Designing a minibinder for an AsnC family transcriptional regulator

The target is an AsnC family transcriptional regulator from an unclassified Geomicrobium.

Target sequence: MYLDEIDFSILDELQRNGRKSYRKIASELMLSERVVKHRVNAMLREGVFQFLISVDPSRLATVHVLIWLTTVAGKQDTIARELMDCEQVHFISAYSGDFNLLMRARFKDKKALTAFMNDQLAAMDGILGVTMNIELKTYESSKNRMIRNSLMS

Starting binder: MKRVVEEEEFDNFEEIEEALTEMIDENGLEYDPDDDDYPLNRVVRQAYALKKKYGDDAPKYILYIIFA

Modelled complex:
Amino acid sequence: MYLDEIDFSILDELQRNGRKSYRKIASELMLSERVVKHRVNAMLREGVFQFLISVDPSRLATVHVLIWLTTVAGKQDTIARELMDCEQVHFISAYSGDFNLLMRARFKDKKALTAFMNDQLAAMDGILGVTMNIELKTYESSKNRMIRNSLMS
Amino acid sequence: MKRVVEEEEFDNFEEIEEALTEMIDENGLEYDPDDDDYPLNRVVRQAYALKKKYGDDAPKYILYIIFA
Repeated sequence: MYLDEIDFSILDELQRNGRKSYRKIASELMLSERVVKHRVNAMLREGVFQFLISVDPSRLATVHVLIWLTTVAGKQDTIARELMDCEQVHFISAYSGDFNLLMRARFKDKKALTAFMNDQLAAMDGILGVTMNIELKTYESSKNRMIRNSLMS
Repeated sequence: MKRVVEEEEFDNFEEIEEALTEMIDENGLEYDPDDDDYPLNRVVRQAYALKKKYGDDAPKYILYIIFA
């Protein structure tokens, strides 16, 4: 697609404020609102720019936990599969020895964590023991916050 | 190749839904719920998929503008 001076002027305005009123853009560039709308739709259709929606994982107000389980012999896989259906569970790993399953989970708050422990885990058949560690801090690179693998491409 | 040039945060799904509606109704961005080829249709589907995944307790939504 060939971009002309009008197209670049519109892109400059959107770069400064991505949801700027097209009426305001038209006024500032001395263009009709119809021309601005037409140009923007053409650029979107051709992939000159795009909108994406994601969630900000750094803004999740969550309680992160590691939960260690001791299960009855032979029930490890059944328990793991059932727990993987819980949206709060990030992953579950199977181990040999007394701690057969390790689960990492995220909860909205302490109340949600308590409900999971009391209502979900306590009701499951075959769990012999539970030990929990609350994650106090996560270390992340600040350079990755502009582009995330979670962008829906 | 692609770079993020702008981002806007929204506290909940109602706010991002209102923003998408404004983009369609007031700014005239092309949208047709029966036609998946329009770029904004994909964005709307992404928003509803995130609402389904996170429900009413979702973290902040981010609308990105990306130049090719």

All structures and outcomes here come from computed predictions, and none is measured.

How do K52E and I62R alter the interaction? The predicted effect is about nil, so the starting binder remains the parent sequence, the best design so far. In the binder's second strand, R62 keeps its backbone hydrogen bond to target S54 and swaps packing on D56 for a salt bridge, perhaps an even trade. Position 52 makes no steady contact either way.

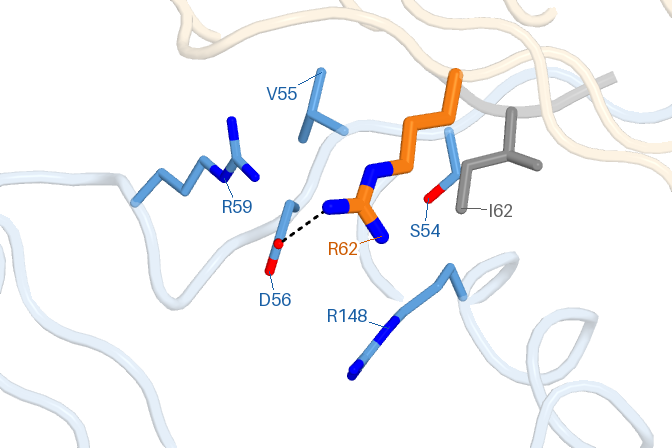
I62R beside target S54, D56 and R59, with the old side chain gray, the new one orange and target residues blue. Each close-up shows one of several predicted models, with close polar atoms joined by dashes; the description keeps to bonds found in a majority of the models.

Do V4I and L50E strengthen, weaken or preserve binding? They greatly weaken it, by this estimate, leaving no reliable pose. Binder V4 has no steady contact, but L50, in the second helix, rests on target I53, S54 and V55. A charge probably suits that largely greasy patch poorly.

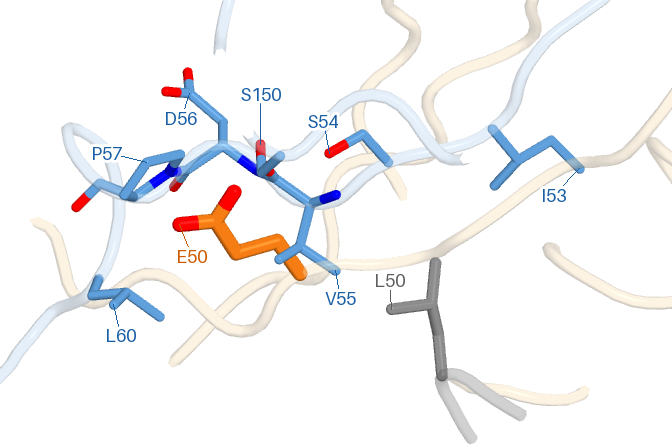
L50E laid onto the earlier pose, near target I53, S54 and V55.

Would N27F with I62N qualify on a budget reserved for improvements? No, predicted binding goes down. In the first helix, F27 reaches target L14, Y22, I25 and V40 but gives up asparagine's hydrogen bond to the Y22 backbone. N62 loses contact with target D56. Either loss could outweigh the added packing.

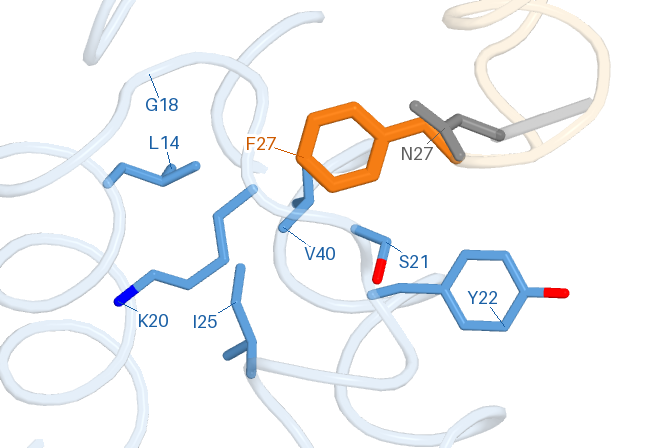
N27F among target L14, Y22, I25 and V40.

Would L20G with I66V count as affinity maturation? No, modelled affinity erodes sharply, and the pose becomes uncertain. In the parent sequence, L20 touches target I53 and I66 touches target L52. Both mutations trim hydrophobic side chains, and glycine may also loosen the first helix.

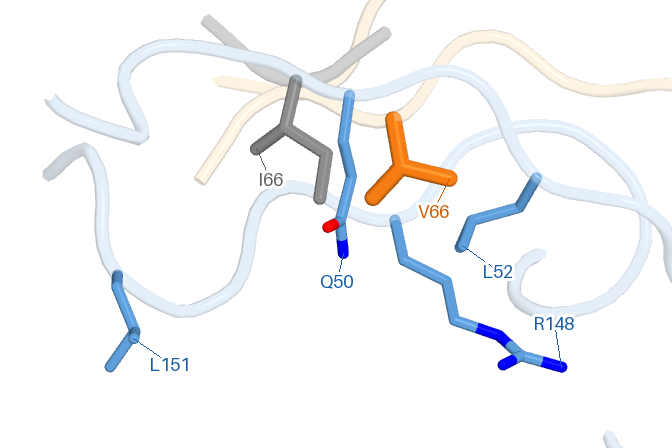
I66V beside target Q50 and L52.

Can the variant with L29E and E30P out-bind the parent sequence? No, it is predicted to fall short, with no dependable pose. In this binder loop, L29 nestles against target Y22, L44 and F51, while E30 bonds to N41 and pairs with R45. Charging the leucine's position and removing the neighboring charge plausibly disturbs both sets of contacts.

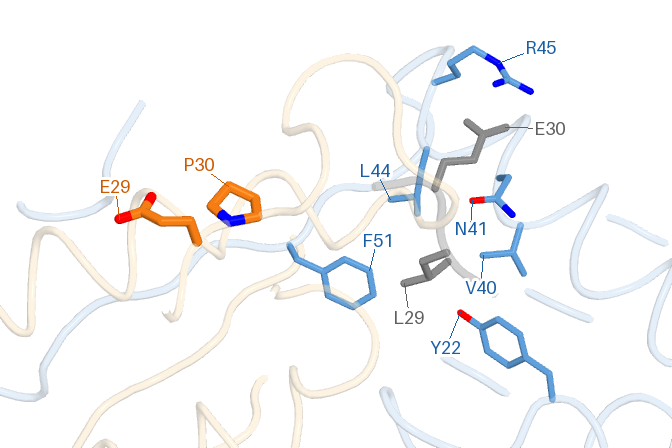
L29E and E30P laid onto the earlier pose, near target Y22, N41, L44, R45 and F51.

Is the variant with V4S and E9R a stronger binder? No, it is predicted to be weaker, and its placement is unclear. In the first strand, V4 has no steady partner, while E9 sits near target D56 and forms a salt bridge with R59. Arginine might suit the former but repel the latter.

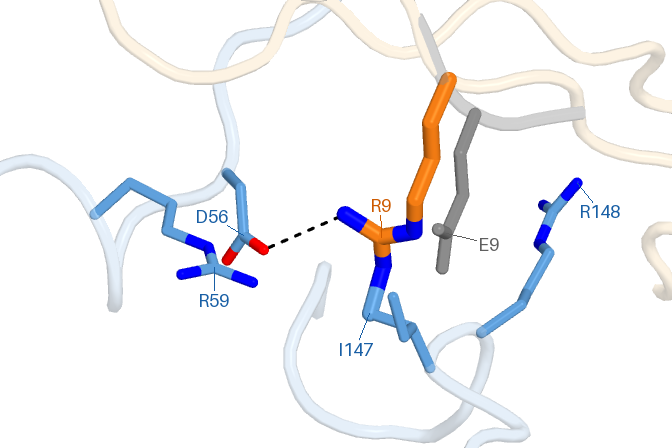
E9R near target D56 and R59.

What do E7V and I24G do to the interaction? They enhance it in the prediction, and this variant becomes the parent sequence. Position 7, previously without a steady contact, now lays valine against target G18 and R19, while helix position 24 still has none. The pose also shifts, bringing binder K2 and R3 to target N118 and M117, so valine's share of the gain is uncertain.

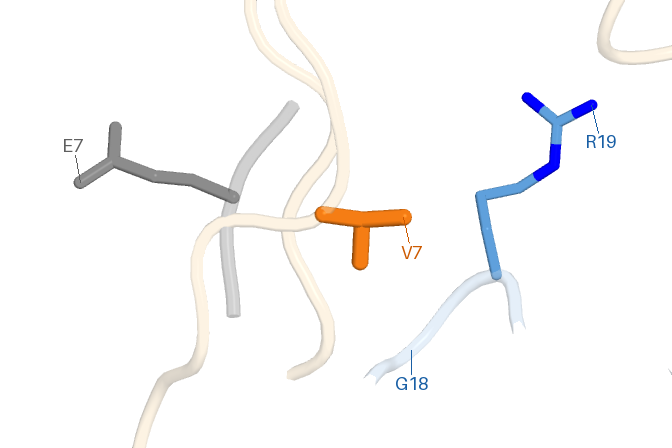
E7V against target G18 and R19, with the old binder laid onto the new pose.

What is the best estimate for Q46W with Y64L? Much weaker binding is expected, with no trustworthy pose. Binder Q46, in the second helix, hydrogen-bonds to the backbone of target I53, and Y64 lies on target L52 and M132. Tryptophan may be too bulky for the first site, and leucine may cover the second less well.

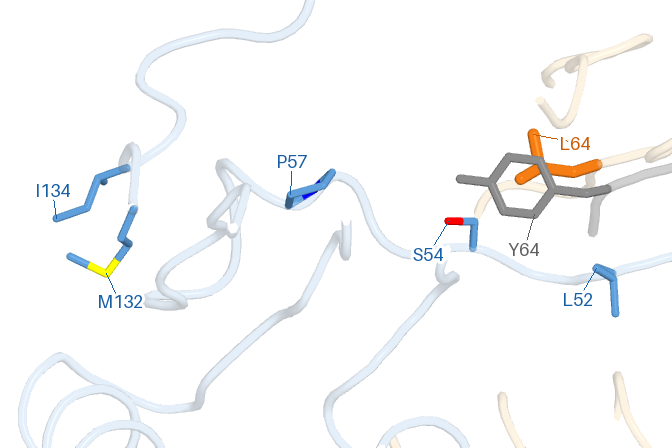
Y64L near target L52 and M132.

Do G28D and Q46Y earn a place in the budget? They don't: predicted binding drops steeply and the pose is unresolved. The backbone of binder G28 bonds to target N41, possibly in a loop shape that favors glycine. A ring again replaces Q46, hinting that its slim amide matters, though neither step isolates it.

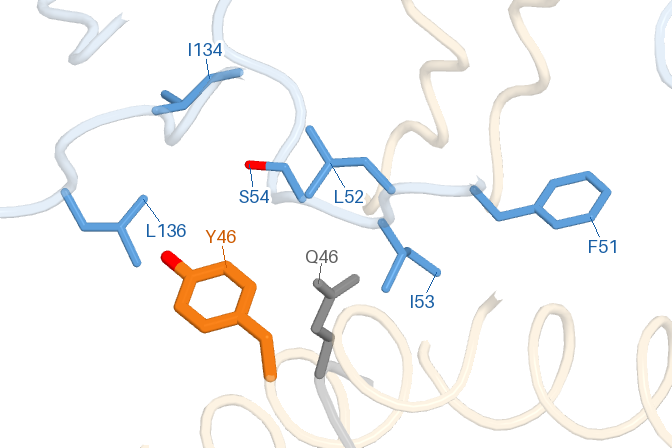
Q46Y laid onto the earlier pose, near target F51, I53 and S54.

Are E8D and K60A affinity-maturing? No, computed affinity falls a long way. Binder D8 retains the salt bridge to target R19, and A60 retains the backbone bond to D56, though it now rests on R59 instead. The pose shifts and binder K2 and R3 lose their new contacts, which may matter more than these modest local changes.

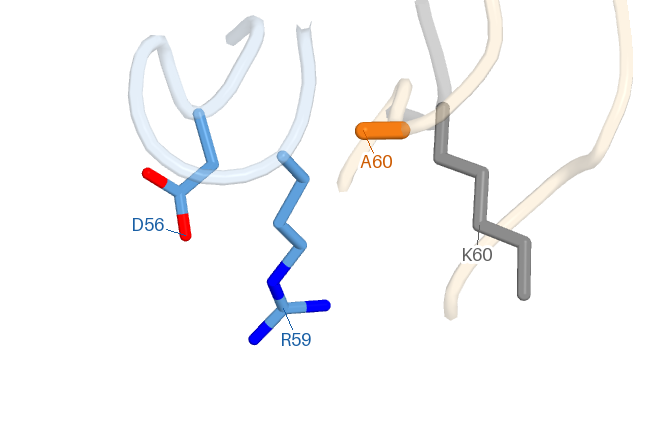
K60A near target D56 and R59, with the old binder laid onto the new pose.

Can L50M with I62V beat the parent sequence? No, the pair falls short in the model. M50 touches target I53 and S54 just as leucine does, but the shorter V62 no longer reaches target D56. Contacts from binder K2 and R3 also disappear, so the cause is unsettled.

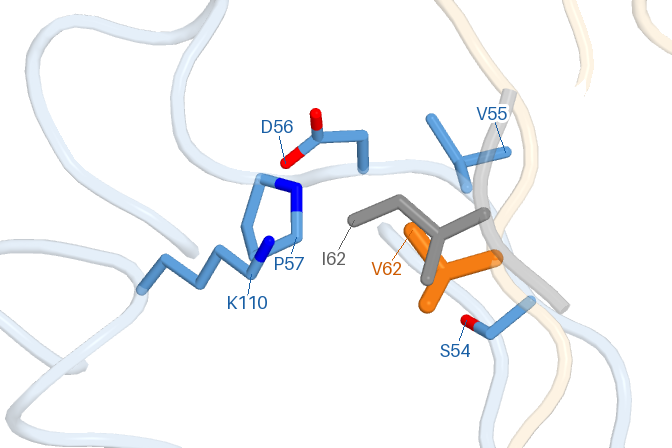
I62V beside target S54, V55 and D56.

Do R3E and A68N make a stronger binder? Yes, by prediction, and both are carried forward. As the pose shifts, position 3 abandons the target patch around M117 and L121 and hydrogen-bonds to Q15. At the binder's other end, N68 keeps the backbone bond to target V48 and adds a hydrogen bond to the G47 backbone. These polar anchors may help secure both termini.

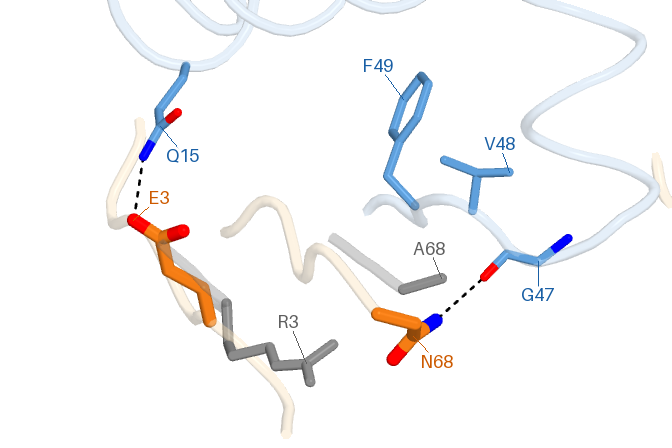
R3E and A68N near target Q15, G47 and V48, with the old binder laid onto the new pose.

How do D11E and A58D change the interaction? It is predicted to improve, and both loop mutations join the parent sequence. Position 11 loses its contacts with target T62 and R106, while D58, at a previously unengaged position, only grazes R59. The pose shifts and binder Y54 and D57 meet target L60, but the contacts don't clearly explain the gain.

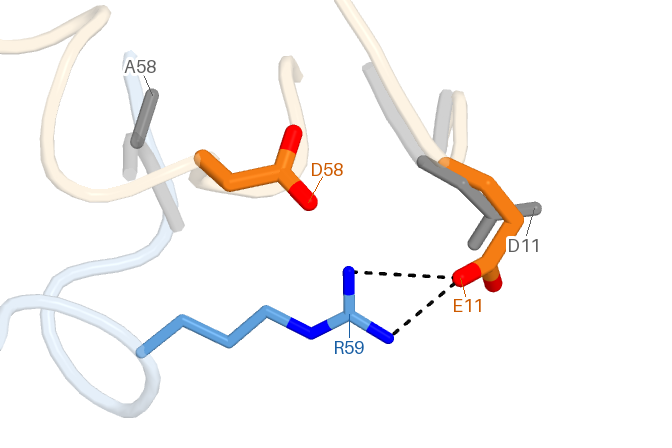
D11E and A58D, with target R59 shown and the old binder laid onto the new pose.

Do D56K and L63Y strengthen or weaken binding? They weaken it greatly, by this estimate. Binder K56 gains a contact with target E87, and Y63 adds R19 to leucine's contact with F51. Meanwhile binder V7 loses R19 and M23 loses F51, suggesting that the larger ring crowds its neighbors.

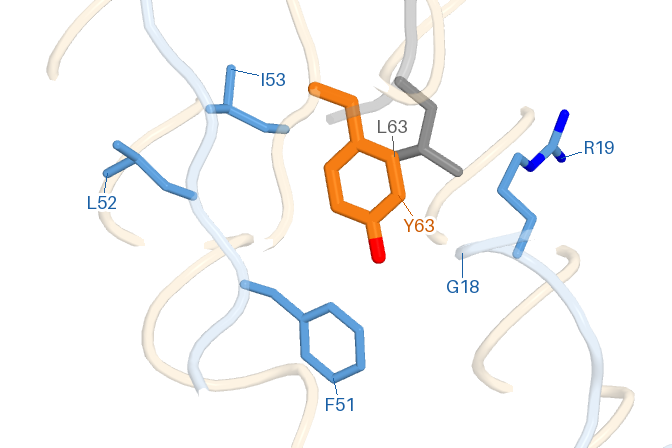
L63Y beside target R19 and F51.

Are E30D and Y64F worth paying for? No, expected binding goes down. Binder position 30 now has no steady contact with either residue. F64 keeps the backbone bond to target L52 but loses tyrosine's packing on L52 and S54, so a ring alone may not suffice.

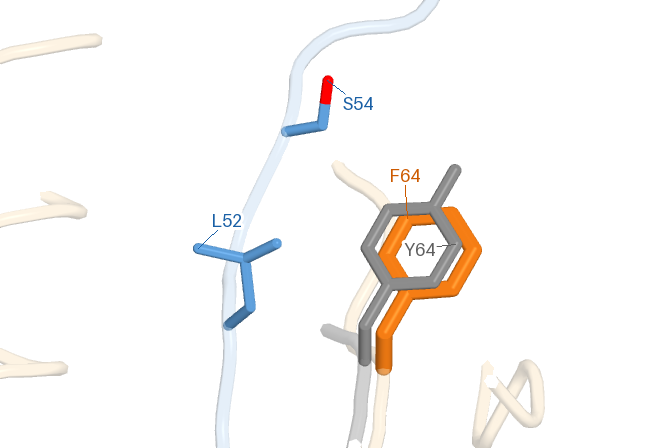
Y64F beside target L52 and S54.

Would L50W with I62L mature affinity? No, predicted affinity erodes. W50 keeps leucine's partners, bonds to the target I53 backbone and reaches M152. However, L62 loses target V55 and D56, and binder Y64 no longer packs on L52. Extra bulk in the helix apparently fails to offset looser packing along the strand.

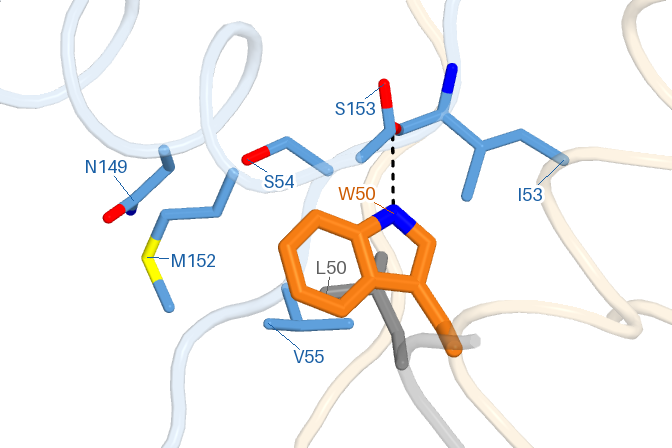
L50W against target I53, S54, V55 and M152.

The best design, predicted to bind far better than the start and with a confidently modelled interface, carries R3E, E7V, D11E, I24G, A58D and A68N.

Final binder: MKEVVEVEEFENFEEIEEALTEMGDENGLEYDPDDDDYPLNRVVRQAYALKKKYGDDDPKYILYIIFN

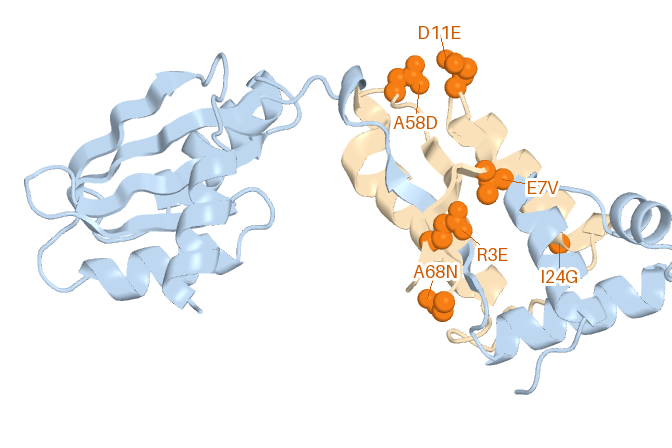
The final complex, with the target pale blue, the binder pale orange and side chains that differ from the start as orange spheres.

The predictions favor a binder that pairs with the target's exposed strand, using backbone bonds from binder positions 60, 62, 64, 66 and 68 to target D56, S54, L52, Q50 and V48. Hydrophobic side chains surround this seam: binder L20, M23, V43, L50 and L63 cover target F51, I53 and V55, Y64 and I66 cover L52, and F67 reaches L11, L14 and F49. Position 62 seems to need a side chain that contacts target D56, as isoleucine and arginine do.

Around the edges, the predictions favor valine at binder position 7 and glutamates at 8 and 22 against target R19, with hydrogen-bonding side chains at 3, 46 and 68. They discourage charges at 29 and 50, large rings at 46, 50 and 63, and smaller side chains at 20, 64 and 66. Since every step changes two residues, each preference remains an inference.